The starting design was a 65-residue minibinder docked against a cyanobacterial protein containing a PfkB carbohydrate kinase domain. Every structure and outcome described here came from computational prediction, and no binding was measured.

Target sequence: MGKPGLFVGLVTLDLIYRVDRLPEKNQKIVALDYTSAAGGPATNAAVAFSHLGGEATLLGGVGSHEIAALILTDLQQCGVRVVDLDPDRPESPPVSSKQT

Starting design: DDDDDIIFLFAERLKGTEVLIFIEDPETDKLRAVKLKIDDKNYIFRYRVTRDGDTYTVDVDIEED

Co-folded model of the target and the binder:
């Protein structure tokens, strides 16, 4: 149906924080919210391609860790098909943090 | 950070359609073969990235399984 795309790269779990301003001196600002999402350049491209109506397949090492399950769930919800290049890996995928 | 990444982005023609291919930071001199499902058909995608100095070359092949 949609155009096919193949995306190969490192798959991460991104922790994404949203705040409405930078903290002042001696001030702690509570984030408006945060979420987690599958990340990495190839992953982000695959998700965008899927949002545009394409049929995205992402190839990356994901593994069997509980963090990997979060990644797979997010990608499924984004309509991205995942081919795990390292399915027996027990270690956590990389986790990064981002602020918006 | 993104300045350190090597990204290949191109299209490969497959039976009257184009497949978009995005490859980030590939391993070189390693043949990869991956089974894909496109439009309810099974394909084997093979690629190898080779490096000569600062030049990278990508060889790809997509065949129906």
């Amino acid at each position: 149906m949609g155009k096919p795309g193949l995306f190969v790269g490192l798959v991460t779990l991104d922790l994404i924080y949203r705040v409405d301003r930078l903290p002042e001196k001696n001030q702690k600002i509570v984030a408006l919210d945060y979420t987690s999402a599958a990340g990495g350049p190839a992953t982000n491209a695959a998700v965008a391609f899927s949002h545009l109506g394409g049929e995205a397949t992402l190839l990356g090492g994901v593994g069997s860790h509980e963090i990997a399950a979060l990644i797979l769930t997010d990608l499924q919800q984004c309509g991205v098909r995942v081919v795990d290049l390292d399915p027996d890996r027990p270690e956590s995928p990389p986790v990064s943090s981002k602020q918006t | 950070d993104d300045d350190d990444d090597i990204i290949f982005l191109f299209a490969e023609r497959l039976k009257g359609t184009e497949v978009l291919i995005f490859i980030e930071d590939p391993e070189t001199d390693k043949l990869r073969a991956v089974k894909l499902k496109i439009d309810d058909k099974n394909y084997i995608f093979r690629y190898r990235v080779t490096r000569d100095g600062d030049t990278y070359t990508v060889d790809v092949d997509i065949e129906e399984d």

The binder's second strand lay alongside a target strand, its L20, F22 and E24 forming backbone hydrogen bonds with target P4, L6 and V8. Binder L20 and F22 also packed against target F7 and a helix bearing P41, A42, A45 and F49. The third and fourth strands covered a largely hydrophobic patch that included target L6, T57, L59 and V83.

Each mutant was built from the reference, meaning the best design so far, and compared with it. Replacements always name binder residues.

## Mutant 1: E18A

Binder E18, on the second strand, only grazed target P4. The predicted affinity conferred by E18A trailed far behind that of the reference, and the model could not place the mutant confidently. So faint a contact hardly explains this, although the negative charge may have mattered near target K3.

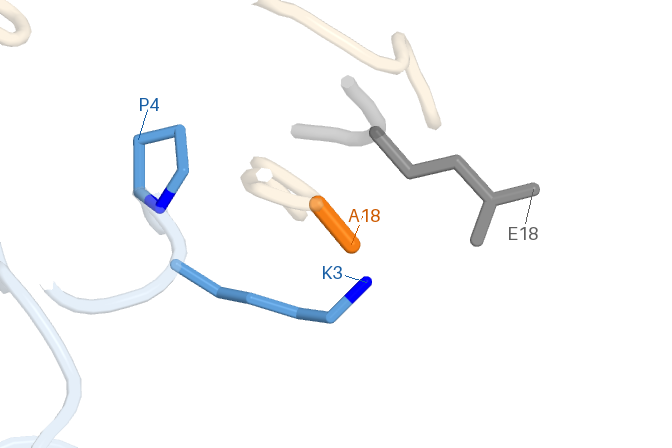
E18A overlaid on the reference pose near target K3 and P4, with the old side chain gray, the new one orange and target residues blue. Throughout, dashed lines are the polar contacts of just the one model drawn; some don't hold up in repeat predictions, and the text doesn't count them.

## Mutant 2: E24F

Binder E24 paired with the backbone of target V8, packed against G9 and P41, and hydrogen-bonded to the backbone of A42. The E24F mutant was expected to bind much more weakly than the reference. No reliable pose emerged, perhaps because a broad, rigid ring fitted poorly where a flexible polar chain had been.

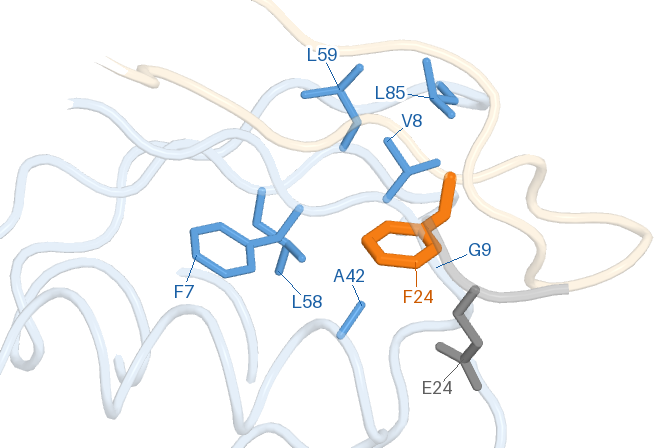
E24F overlaid on the reference pose, with target residues including V8, G9 and A42.

## Mutant 3: D5S

Binder D5, in the N-terminal loop, brushed target P41. For D5S, the model predicted essentially unaltered binding. The serine made no lasting contact, suggesting that this position contributed little. Elsewhere, binder I21 gained packing against target L6, and binder K37 a backbone hydrogen bond with target R81. The reference was retained.

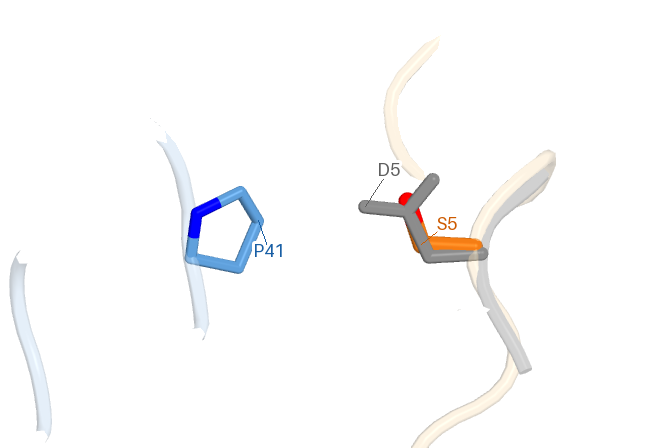
D5S beside target P41.

## Mutant 4: R32V

Binder R32, on the third strand, made only glancing contact with target L85. Judged against the reference, R32V greatly diminished predicted binding. The mutant had no dependable pose, which the small lost contact does not explain.

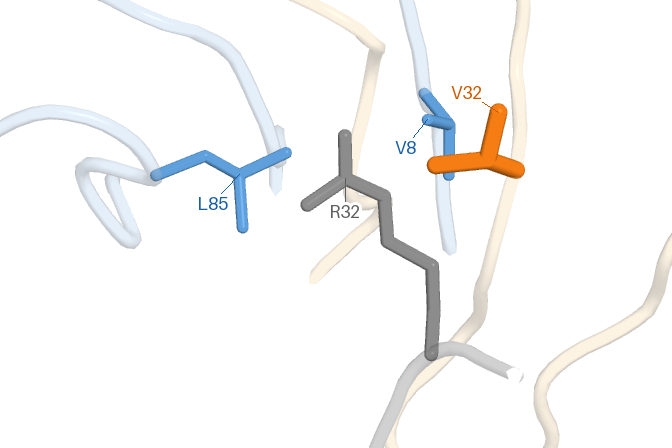
R32V overlaid on the reference pose near target V8 and L85.

## Mutant 5: V19R

Binder V19, on the pairing strand, packed against target P4. The computed affinity with V19R fell far short of the reference's, and no convincing complex was found. Valine is compact and favors strands, whereas a long, charged arginine was probably hard to accommodate against this nonpolar surface.

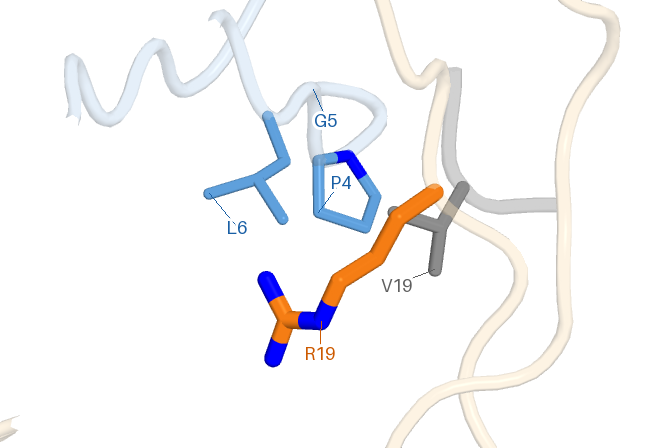
V19R with target P4, G5 and L6.

## Mutant 6: I23V, E24R and F45L

Binder I23 packed against target V8, binder E24 engaged target V8, G9, P41 and A42, and binder F45 rested on target L6. With I23V, E24R and F45L together, the mutant was predicted to bind far more weakly than the reference. Its position on the target was uncertain. Shrinking two hydrophobic side chains may have loosened the packing, but their effects cannot be separated from that of the charge reversal.

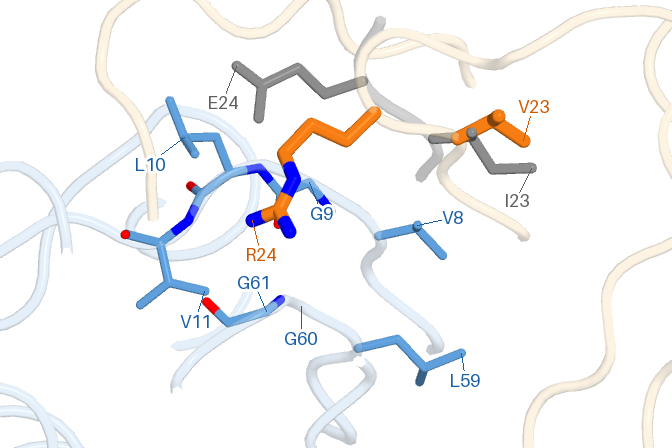
E24R and I23V overlaid on the reference pose, with target residues including V8, G9 and L10.

## Mutant 7: E18M

E18M returned to the glutamate that lightly touched target P4. The model indicated impaired binding, though less severely than with alanine. Methionine still only skimmed P4, while binder F45 gained packing against target L59 and binder Y47 against target V8. Both replacements at this position removed a carboxylate, suggesting that side-chain length could not fully substitute for charge.

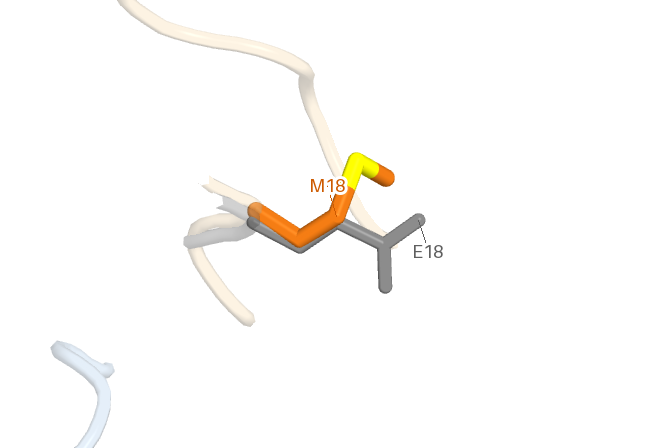
E18M, with no target residue close enough to be drawn.

## Mutant 8: D65I

Binder D65, the C-terminal residue, had no stable contact with the target. Compared with the reference, D65I improved predicted binding, and this mutant became the new reference.

The isoleucine made no stable contact either. Binder K37 gained a backbone hydrogen bond with target R81, and binder F45 and Y47 packed against target L59 and V8, respectively. Each of these contacts had already appeared in a mutant that did not improve, so they leave the gain unexplained.

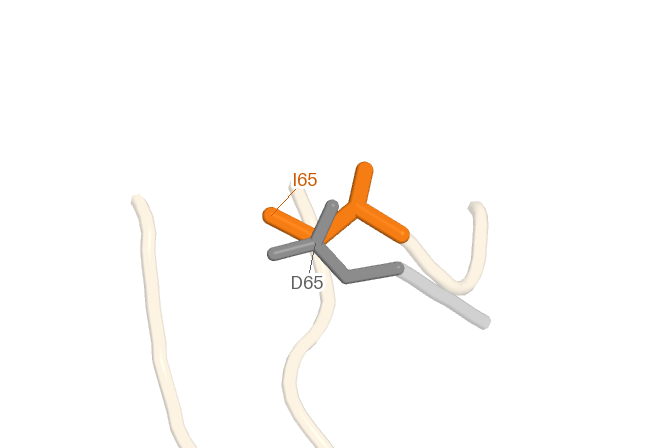
D65I, with no target residue within drawing range.

## Mutant 9: D39K

Binder D39, in the loop after the third strand, sat close to the likewise negative target E55. The modelled affinity conferred by D39K exceeded that of the reference, and the replacement was carried forward alongside D65I.

The lysine packed against target M1 and P4 and made a backbone hydrogen bond with E55. Reversing the charge probably relieved repulsion, while lysine's long hydrocarbon stem offered extra surface for packing.

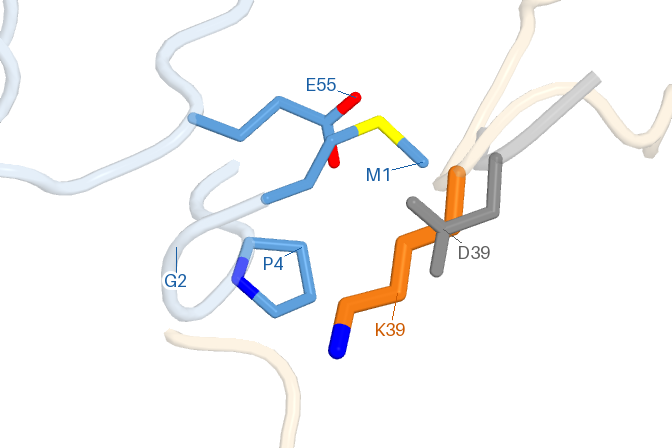
D39K among target M1, G2, P4 and E55.

## Mutant 10: A11T, V34A and Y47W

Binder A11, on the first strand, had no consistent target contact. Binder V34 packed against target L59, V83 and L85, and binder Y47 against target V8. The mutant combining A11T, V34A and Y47W was expected to bind more strongly than the reference, and all three replacements were kept.

Binder T11 stayed out of contact, and A34 only grazed the residues valine had covered. Binder W47, however, spanned target V8, L59 and L85. The smaller alanine may have made room for the larger ring, but none of the three was tested alone, so the credit cannot be assigned.

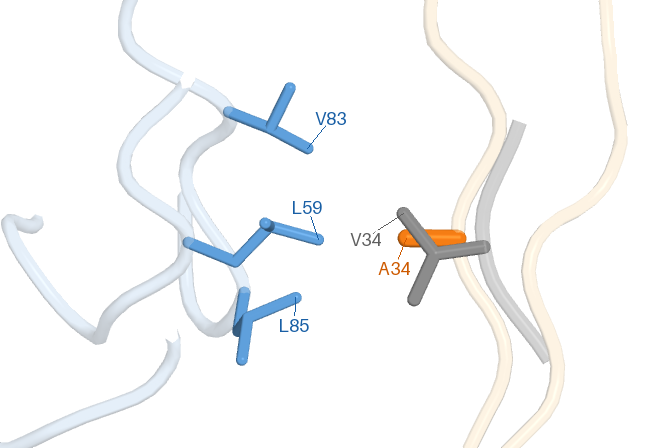
V34A facing target L59, V83 and L85.

## Mutant 11: I21R

Binder I21, in the middle of the pairing strand, packed against target L6. For I21R, the prediction was severely impaired binding, with no trustworthy pose. The replacement likely forced a charge into a hydrophobic part of the interface, where shedding its surrounding water would be costly.

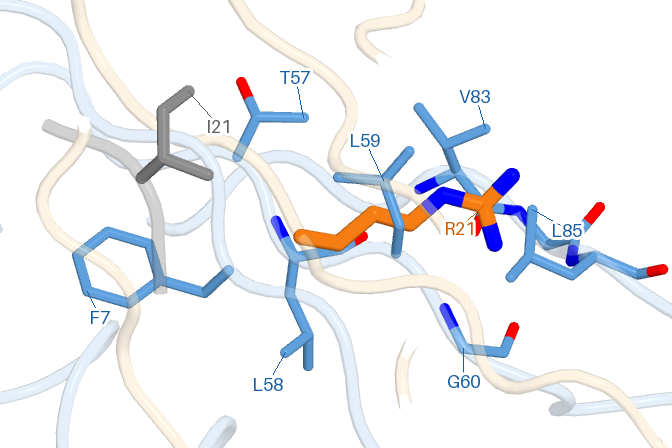
I21R overlaid on the reference pose, with target residues including F7, T57, L59 and V83.

## Mutant 12: E24F

E24F was tried again on the updated reference, where the glutamate still contacted target V8, G9, P41 and A42. Judged against that reference, it sharply reduced predicted binding and again left the pose unresolved. The replacements gained elsewhere had apparently done nothing to accommodate a ring here.

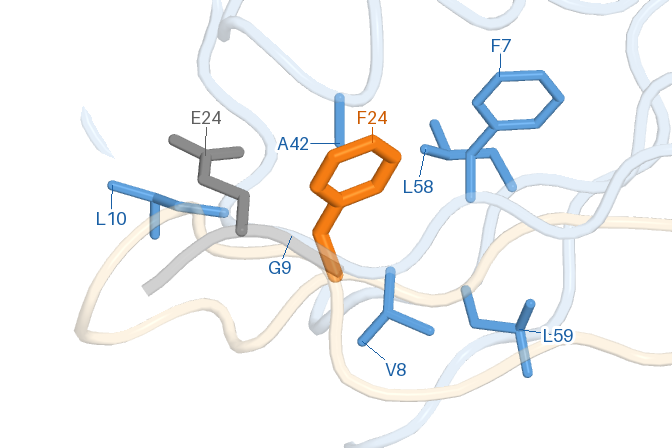
E24F overlaid on the updated reference pose, with target residues including V8, G9 and A42.

## Mutant 13: D40N

Binder D40, a loop residue, lightly touched target M1 and R81. The predicted affinity with D40N roughly equalled that of the reference, which stayed in place. Asparagine kept only the faint contact with M1, suggesting that the aspartate's charge had added little despite the nearby arginine.

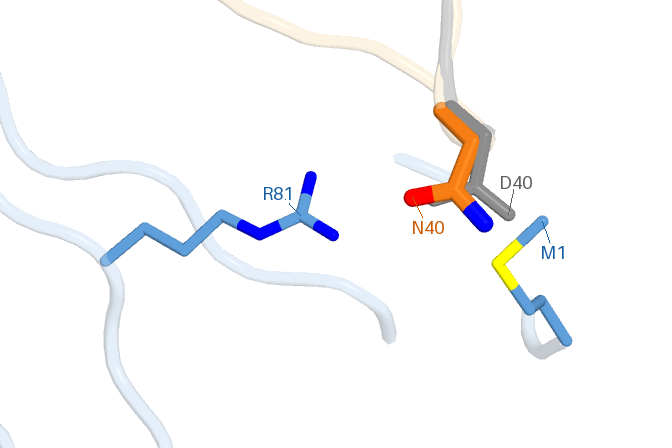
D40N near target M1 and R81.

## Mutant 14: K35S, K37E and W47F

Binder K35 grazed target V83, binder K37 made a backbone hydrogen bond with target R81, and binder W47 covered target V8, L59 and L85. The mutant carrying K35S, K37E and W47F was predicted to bind much more weakly than the reference.

The pose shifted. Binder S35 and E37 held no steady contacts, and F47 reached target V8 and L59 but not L85. Binder F8 and F10 picked up target L85 and L59, and binder E12 formed a salt bridge with target R81. Meanwhile, binder L20 lost its packing against target F7, and binder F22 its packing against target P41 and A42. These central losses probably outweighed the gains, though no single replacement can be blamed.

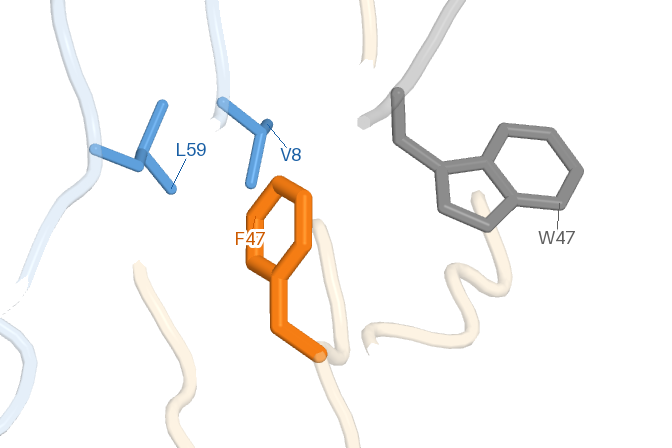
W47F near target V8 and L59, with the earlier binder overlaid on the mutant's pose.

## Mutant 15: E24K

E24K replaced the glutamate that paired with target V8, packed against G9 and P41, and hydrogen-bonded to A42. The model predicted about the same binding, and the reference was unchanged.

Lysine preserved the V8 pairing and P41 packing but lost the G9 and A42 contacts, while binder D25 gained packing against target V8. Set beside the phenylalanine results, this suggests that a slender, flexible side chain mattered more here than negative charge. Arginine, tried only in combination, could not settle the question.

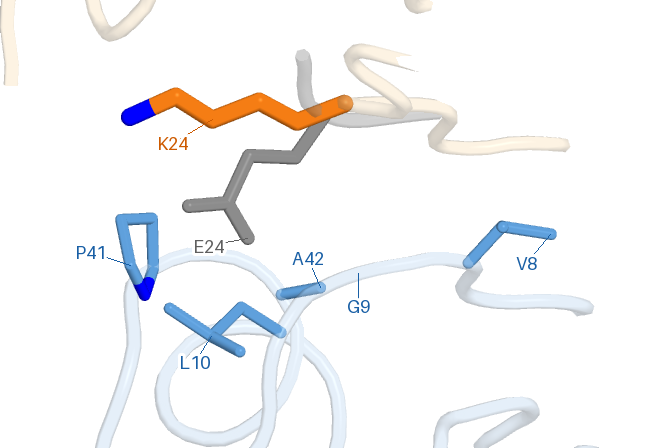
E24K with target V8, G9, L10, P41 and A42.

## Mutant 16: L36F

Binder L36, on the third strand, packed against target L6 and L59. Relative to the reference, L36F greatly diminished predicted binding, and the model could not settle on a pose. Phenylalanine is also hydrophobic, so its size and shape were the likely problem in a closely packed site.

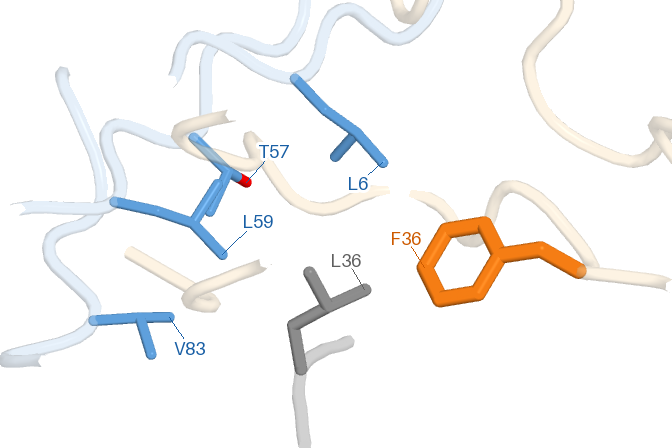
L36F overlaid on the reference pose near target L6, T57, L59 and V83.

## The final design

The best design was mutant 10, carrying A11T, V34A, D39K, Y47W and D65I. Its predicted binding was far better than that of the starting design. The confidently modelled interface retained the original strand pairing and included a salt bridge between binder E18 and target K3.

Final design: DDDDDIIFLFTERLKGTEVLIFIEDPETDKLRAAKLKIKDKNYIFRWRVTRDGDTYTVDVDIEEI

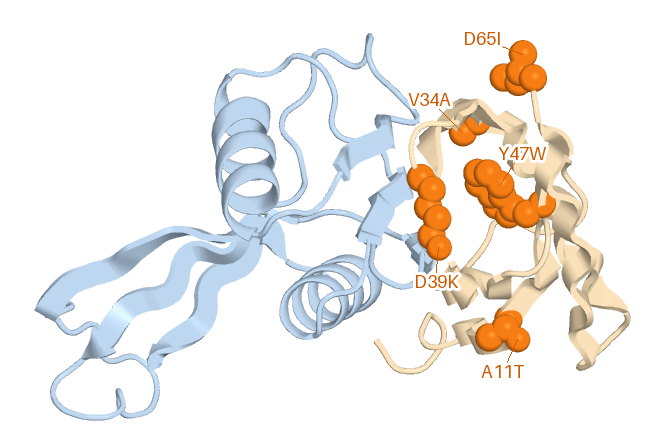
The final complex, with the target pale blue, the binder pale orange and side chains differing from the start shown as orange spheres.

The predictions favored a binder strand paired with target P4, L6 and V8, with binder L20 and F22 packed against target F7 and the helix. They favored aliphatic side chains at binder V19, I21 and L36, supported by I23, I38 and F45, over the target's hydrophobic strands. Binder W47 covered target V8, L59 and L85, although its benefit was seen only together with A11T and V34A.

At the margins, the model preferred glutamate at binder position 18 near target K3, lysine over aspartate at 39 near target E55, and flexible glutamate or lysine at 24. For unclear reasons, it also favored keeping binder R32 and placing isoleucine at 65. It disfavored arginine at binder positions 19 and 21, phenylalanine at 24 and 36, and changes that loosened the hold of binder L20 and F22.